# Antibody Fv variants against HxlR

The target is the HTH-type transcriptional activator HxlR from Bacillus subtilis.

Target sequence: MSRMDDKRFNCEKELTLAVIGGKWKMLILWHLGKEGTKRFNELKTLIPDITQKILVNQLRELEQDMIVHREVYPVVPPKVEYSLTPHGESLMPILEAMYEWGKGYMELIDIDKNVMKESL

Starting Fv, with heavy (HC) and light (LC) chains each numbered sequentially: VH: QVQLVQSGAEVKKPGASVKVSCKASGYTFNGELAHWVRQAPGQGLEWMGRIIVPRGKTKYAPRLQDRVTMTRDTSTSTVYMELSSLRSEDTAVYYCARQEGYRGDYWGQGTTVTVSS VL: DVVMTQSPLSLPVTLGQPASISCKSSQSVDYYGYSSDLNWFQQRPGQSPRRLIYEASKRASGVPDRFSGSGSGTDFTLKISRVEAEDVGVYYCMQDLNFPFTFGQGTRLEIK

The two are predicted to dock like this:
């Protein structure tokens, strides 16, 4: 059952925002897309302000939406890795366009670069 | 096609002021940044400042801040750079450049300003 | 001010051969998100400057793929894979992370 089964959308862009929106998902997707496969603790280190409980929930939702792949390797101790699916990879050009637009918009409205969270 | 056309060459005496215009054609100037860059004869490029065209808000290079003023007229798609208290070292070609989004730009043809006694 | 230092200042190159220009900044010009606010401009003889590269490695619209940029932090490189006659001119690096924006002193590329 899709997480979207009980939702209504005004347009397809609202569906996209429901998939990637919120405080953390785009940051998770960016790291996986730019840096490749990560383990849970590596993602936690890259995003230090996220709690473990929230990161678990974010990754679960992204897996349920078929954007992130969770792989469990049959070794001792078990090794768990997260990566983008082909659908997740297809979001990267969109995230890059959002970044470029946002950076230009910051210049247009004269926002100090310090309002962006630099080291997470 | 976007074109930036600058006002013609100027010869000034020390202590005078110069106002260089830069008119955009083939597009709307709204929502853009305009930069001014100068180049003394045989020298490299020096950034002078920029204006956020729809808001008129400016930032200037500190070395020029007391002498430079940048303005715009959105109804004519024109930006202006005025430099006062001219000195011989202000002799240069003055360029306007419009930043197209974050990653692109268009440049005017340059305006030669000669300061001599 | 961030000082941008280019080397070499003069670069004679044989047609069809590669060229490489170095740019060093006095402080990091990295911007969050694995990008650097480092640009390369070309000024052909008698012409206005033209942006070739932004964010260290991204080609501006209409720039041939023989131009490439690389580097991060304080060390950056512009490469031309095969120099053509139209590439003659002066090349400038420029940082746009911190005001005032600053250019390198320029590298004159000539065909020998």
């Amino acid at each position: 059952m899709s997480r979207m089964d009980d939702k209504r959308f005004n347009c397809e862009k609202e569906l996209t925002l429901a998939v990637i929106g919120g405080k953390w998902k785009m940051l998770i997707l960016w790291h996986l897309g730019k840096e490749g496969t990560k383990r849970f603790n590596e993602l936690k280190t890259l995003i230090p302000d996220i709690t473990q409980k929230i990161l678990v929930n974010q990754l679960r939702e992204l897996e349920q939406d078929m954007i992130v792949h969770r792989e469990v390797y049959p070794v001792v101790p078990p090794k768990v890795e997260y990566s983008l699916t082909p659908h997740g990879e297809s979001l990267m050009p969109i995230l890059e366009a959002m970044y470029e637009w946002g950076k230009g918009y910051m210049e247009l409205i004269d926002i100090d670069k310090n309002v962006m969270k630099e080291s997470l | 096609q976007v074109q930036l056309v600058q006002s013609g060459a100027e010869v000034k005496k020390p202590g005078a002021s110069v106002k260089v215009s830069c008119k955009a054609s083939g597009y709307t100037f709204n929502g853009e940044l305009a930069h001014w860059v100068r180049q003394a004869p045989g020298q490299g490029l020096e950034w002078m400042g920029r204006i956020i065209v729809p808001r008129g808000k400016t930032k200037y290079a500190p070395r020029l801040q007391d002498r430079v003023t940048m303005t715009r007229d959105t109804s004519t798609s024109t930006v202006y750079m005025e430099l006062s208290s001219l000195r011989s070292e202000d002799t240069a070609v003055y360029y306007c450049a419009r930043q197209e989004g974050y990653r692109g730009d268009y440049w005017g043809q340059g305006t030669t300003v000669t300061v001599s006694s | 001010d961030v000082v941008m230092t280019q080397s070499p200042l003069s670069l004679p190159v044989t047609l069809g051969q590669p060229a490489s220009i170095s740019c060093k900044s006095s402080q990091s010009v990295d911007y969050y998100g694995y990008s650097s606010d480092l640009n390369w401009f070309q000024q052909r003889p008698g012409q206005s400057p033209r942006r070739l590269i932004y964010e260290a490695s991204k080609r501006a619209s209409g720039v041939p793929d023989r131009f490439s940029g690389s580097g991060s932090g304080t060390d950056f490189t512009l490469k031309i894979s095969r120099v053509e006659a139209e590439d003659v001119g002066v090349y400038y690096c420029m940082q746009d992370l911190n005001f005032p924006f600053t250019f390198g002193q320029g590298t004159r590329l000539e065909i020998k």

None of these binders has been made or assayed; all structures and binding effects are predictions.

## The Asp110 loop and LC CDR1

The first mutant is HC K57N/Y102R with LC Y32F. In the starting parent, HC Lys57 forms a salt bridge with target Asp110, HC Tyr102 hydrogen-bonds to target Lys103, and LC Tyr32 rests against target Glu118. This variant is predicted to be a far weaker binder than the parent. It has no reliable pose, so its contacts cannot be read. Losing the salt bridge and placing arginine near a target lysine are both plausible costs.

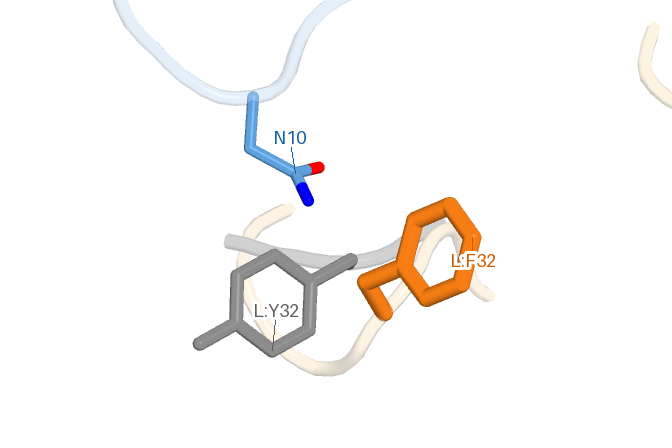
LC Y32F with target Asn10, the parent overlaid on the mutant's pose; the old side chain is gray, the new one orange and the target blue. Dashes in these pictures mark polar contacts in a single prediction; some don't hold up in repeat predictions, and the text doesn't count them.

HC G31N with LC Y32N changes a glycine with no stable contact and the tyrosine beside target Glu118. Following these replacements, the target is expected to be bound better, and this mutant becomes the parent. HC Asn31 grazes target Trp101 and Leu108, and LC Asn32 grazes target Tyr99. The benefit may be indirect, since LC Tyr34 now packs against target His31 and LC Tyr54 hydrogen-bonds to target Glu100.

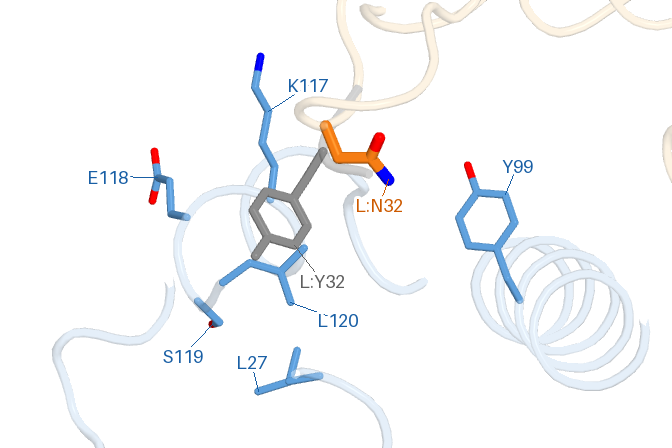
LC Y32N with target Tyr99 and Lys117 through Leu120.

Next comes HC R55N with LC Y34I. HC Arg55 only brushes target Leu108 and Ile109, while LC Tyr34 lies against target Trp30, His31, Lys34 and Glu35, hydrogen-bonding to the histidine and glutamate. The pair pushes predicted binding sharply downward. No dependable pose emerges. Isoleucine has neither tyrosine's ring nor its hydroxyl, which makes the LC replacement the likelier cause.

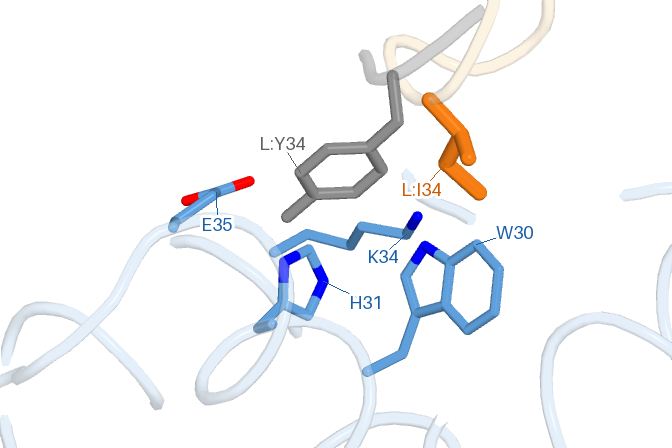
LC Y34I with target Trp30, His31, Lys34 and Glu35.

## Around target Lys103 and Lys113

HC K59R with LC D37W/D96Q alters three charged residues. HC Lys59 has no lasting contact, LC Asp37 forms salt bridges with target Lys103 and Lys113, and LC Asp96 makes a backbone hydrogen bond to the latter. The variant is modelled as a much weaker binder than the parent. Its placement is uncertain, but removing acids and adding a bulky indole probably suits these lysines poorly.

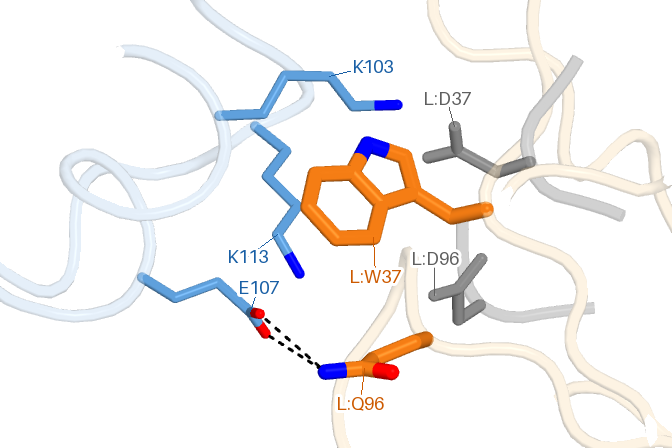
LC D37W/D96Q with target Lys103, Glu107 and Lys113.

HC N31M with LC D96E replaces the asparagine grazing target Trp101 and Leu108 and the aspartate bonded to target Lys113. After this change, the target is predicted to be bound worse than by the parent. HC Met31 finds no stable contact, and HC Pro54 loses its packing on target Leu108 as HC Glu32 gains it. LC Glu96 keeps the backbone bond but lies near target Glu107, so repulsion may contribute.

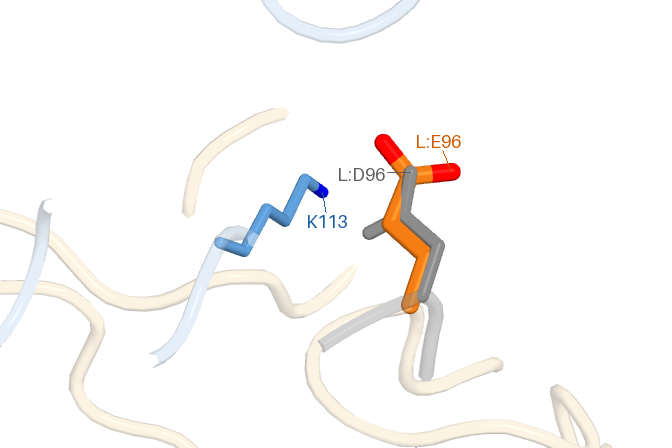
LC D96E with target Lys113.

## The helix from Tyr99 to Leu108

In HC Y102Q with LC D30E, the outgoing tyrosine packs against target Lys103 and hydrogen-bonds to target Glu107, while the aspartate has a backbone bond to target Lys117. Basically, computed binding goes nowhere, and the parent stays. HC Gln102 rests on target Glu100 and bonds to its backbone, and LC Glu30 keeps the existing bond. HC Arg103 gains a salt bridge to target Glu107 but approaches the like-charged target Lys103, so gains and losses may cancel.

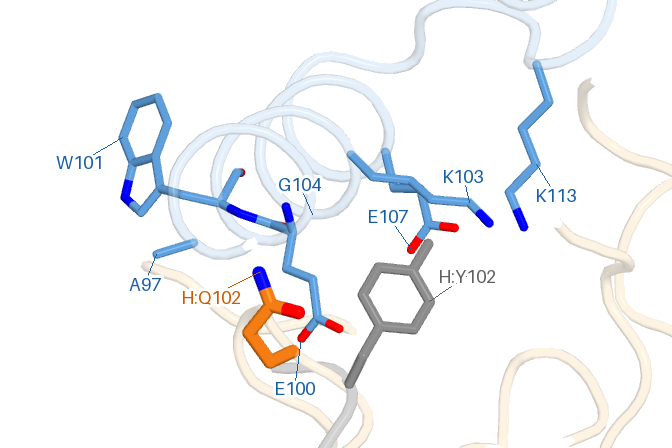
HC Y102Q with target Glu100, Lys103 and Glu107.

HC N31G/E32Y/P54I surrounds target Leu108, which HC Pro54 packs against and the other two residues touch lightly. This variant is predicted to be a slightly weaker binder than the parent. HC Tyr32 now covers the leucine, but HC Ile54 scarcely reaches it and HC Ile52 loses its packing on target Asp110. The new aromatic contact may not quite repay a looser HC CDR2.

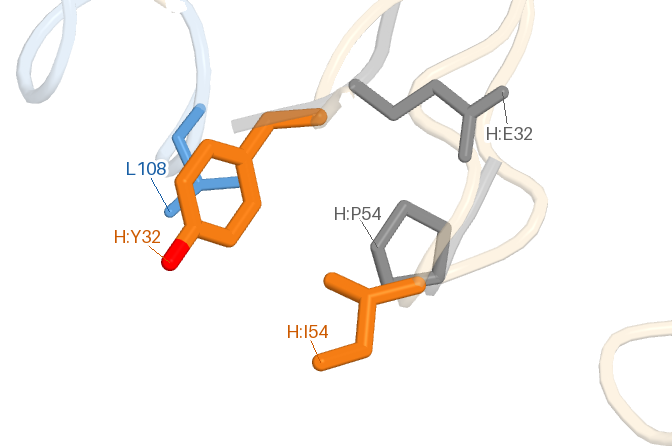
HC E32Y/P54I with target Leu108.

HC L33V/A34I comes with LC D30R. HC Leu33 lies against target Glu107, HC Ala34 has no regular partner on the target, and LC Asp30 has its backbone bond to target Lys117. With these replacements, the target is expected to be bound better, and all three are carried forward. HC Val33 keeps the glutamate contact, while HC Ile34 and LC Arg30 make no stable target contact. The contacts do not explain the gain.

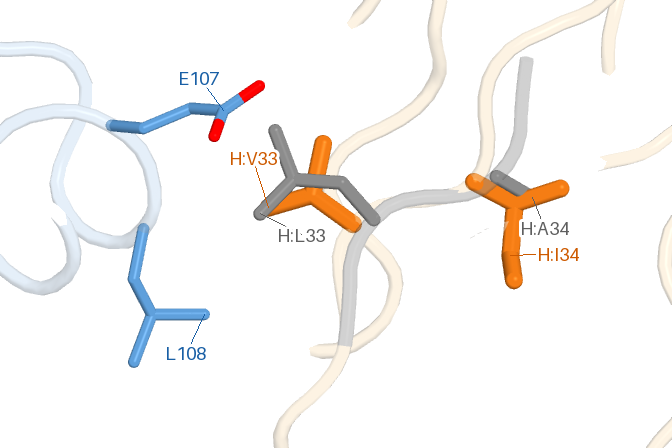
HC L33V/A34I with target Glu107 and Leu108.

HC Y102R is next paired with LC E55L. In this parent, HC Tyr102 rests on target Glu100, and LC Glu55 hydrogen-bonds to target Tyr99 and forms a salt bridge with target Lys103. The pair drives modelled binding far downward. HC Arg102 only skims target Ala97 and Glu100, LC Leu55 packs against target Glu100 and Lys103, and LC Tyr34 loses target His31. Leaving the lysine beside a hydrocarbon in place of an acid is a likely cost, though both mutants containing HC Y102R fare badly.

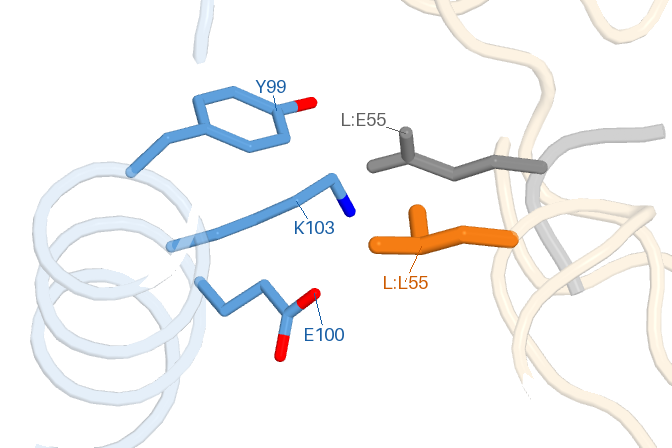
LC E55L with target Tyr99, Glu100 and Lys103.

HC N31L/V33L changes an asparagine that now lacks a steady contact and the valine on target Glu107. The variant is predicted to bind about as well as the parent, which is retained. HC Leu31 finds no partner and HC Leu33 keeps the valine's contact. HC Pro54 leaves target Leu108 while LC Tyr31 gains target Met106, perhaps an even exchange.

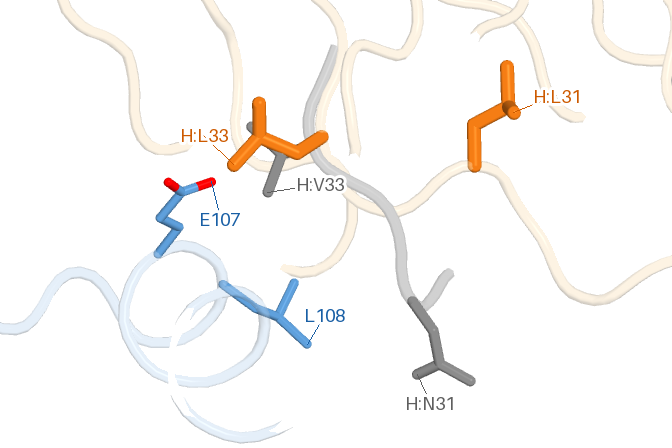
HC N31L/V33L with target Glu107 and Leu108.

## Target Glu107 and Glu35

In HC Q99K with LC G33R, the old glutamine just reaches target Glu107 and the glycine has no stable contact. Following these replacements, the target is computed to be bound better, making this mutant the parent. HC Lys99 forms a salt bridge with target Glu107, and LC Arg33 forms one with target Glu35 while packing against target Leu46. These charge pairs appear to outweigh the bonds that LC Asp37 and Asp96 lose to target Lys113, although neither replacement is tried alone.

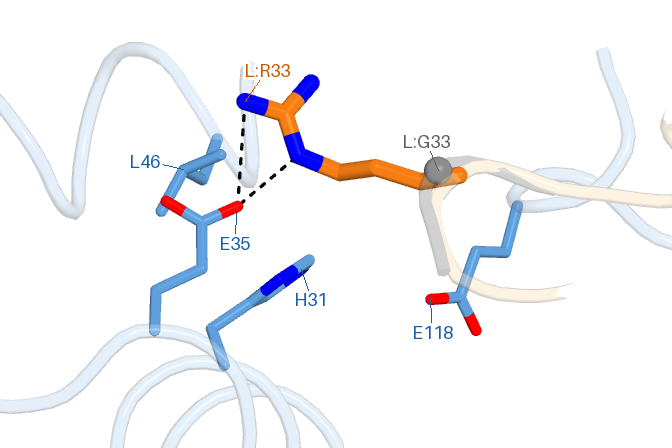
LC G33R with target His31, Glu35, Leu46 and Glu118.

HC V33L/V53T replaces a valine that now touches target Glu107 and Leu108, and another with no consistent contact. Predicted binding essentially does not move, and the parent stays. HC Leu33 touches only the glutamate, HC Thr53 gains no contact, and HC His35 loses its hydrogen bond to target Glu107. New packing of HC Arg103 on target Glu100 may compensate.

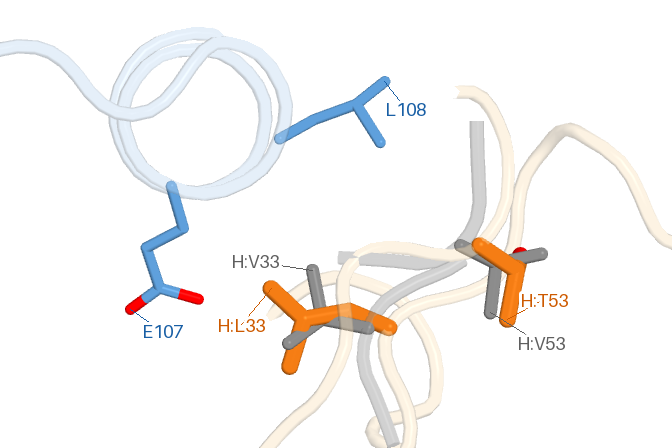
HC V33L/V53T with target Glu107 and Leu108.

HC V33L/D105L with LC D37E changes the same HC Val33, the noncontacting HC Asp105, and the LC aspartate paired with target Lys103. This variant is modelled as about equal to the parent in binding and is not kept. HC Leu33 preserves the packing and LC Glu37 bridges target Lys103 and Lys113, but HC His35 again loses its bond. Leucine at HC 33 is neutral in three combinations, suggesting that the earlier gain owes more to HC A34I or LC D30R than to valine.

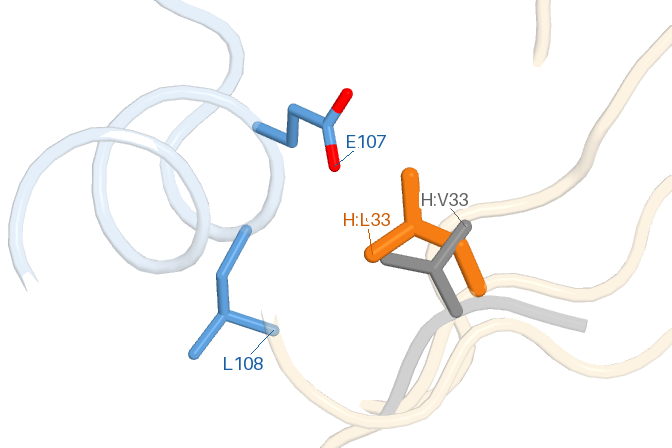
HC V33L with target Glu107 and Leu108.

## The Trp30 helix and the C-terminal tail

LC R33H/Y34H replaces the arginine paired with target Glu35 and the tyrosine spanning target Trp30, His31, Lys34 and Glu35. With both histidines, the target is expected to be bound worse than by the parent. LC His33 touches target Glu118 instead, and LC His34 retains only target Lys34 and Glu35. Smaller and mostly uncharged, histidine probably reproduces neither the salt bridge nor tyrosine's reach.

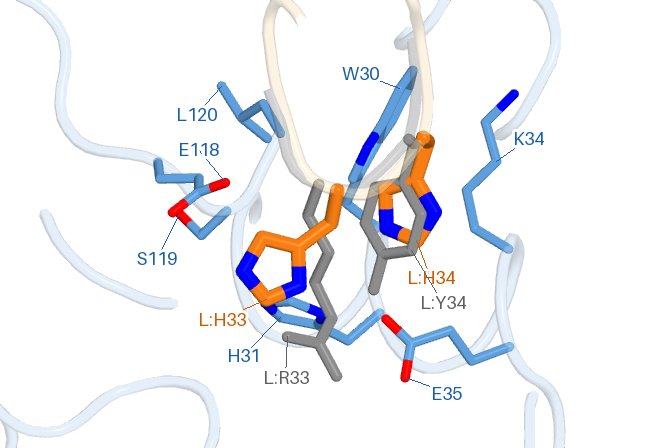
LC R33H/Y34H with target Trp30, His31, Lys34, Glu35 and Glu118.

In HC I52W with LC N32R, the isoleucine lies against target Leu108 and Asp110, and the asparagine against target Glu118. Together they push predicted binding downward. HC Trp52 packs against target Leu108 and bonds to its backbone, while LC Arg32 touches target Met116 and bonds to the backbone of target Lys117 and Leu120. However, HC Val33 and Pro54 both lose target Leu108, which suggests that the indole crowds out its neighbors.

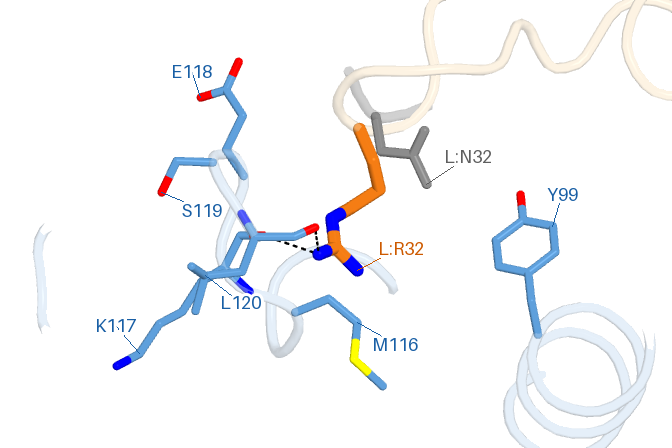
LC N32R with target Tyr99 and Met116 through Leu120.

## The whole interface

The best design carries HC G31N/L33V/A34I/Q99K and LC D30R/Y32N/G33R. It is predicted to bind far better than the start, with a confidently modelled interface.

Its sequence: VH: QVQLVQSGAEVKKPGASVKVSCKASGYTFNNEVIHWVRQAPGQGLEWMGRIIVPRGKTKYAPRLQDRVTMTRDTSTSTVYMELSSLRSEDTAVYYCARKEGYRGDYWGQGTTVTVSS VL: DVVMTQSPLSLPVTLGQPASISCKSSQSVRYNRYSSDLNWFQQRPGQSPRRLIYEASKRASGVPDRFSGSGSGTDFTLKISRVEAEDVGVYYCMQDLNFPFTFGQGTRLEIK

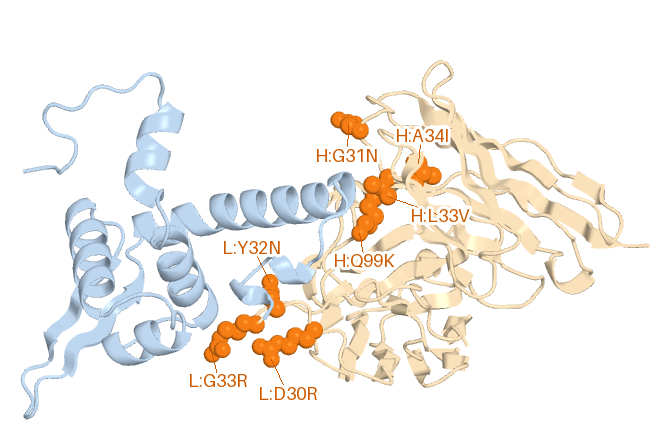
The final complex, with the target pale blue, the binder pale orange and side chains that differ from the start as orange spheres.

The predictions favor matched charges around closely fitted hydrophobic contacts, though every mutant combines replacements, so preferences at single positions are inferred. Target acids call for basic partners: HC Lys99 for target Glu107, LC Arg33 for target Glu35, HC Arg50 and Lys57 for target Asp110, and LC Lys58 for target Glu96 and Glu100. Target Lys103 calls for acids at LC 55 and LC 37, where either aspartate or glutamate appears acceptable at the latter.

The models also favor tyrosine at LC 34 against the target's Trp30 helix, and retain LC Tyr31 against target Tyr99, Lys103 and Lys113. Target Leu108 suits modest hydrophobic side chains, as in HC Val33, Ile52 and Pro54. HC 33 tolerates leucine, and HC 102 tolerates glutamine.

The predictions argue against arginine at HC 102, hydrophobic residues at LC 37 or 55, isoleucine or histidine at LC 34, and tryptophan at HC 52.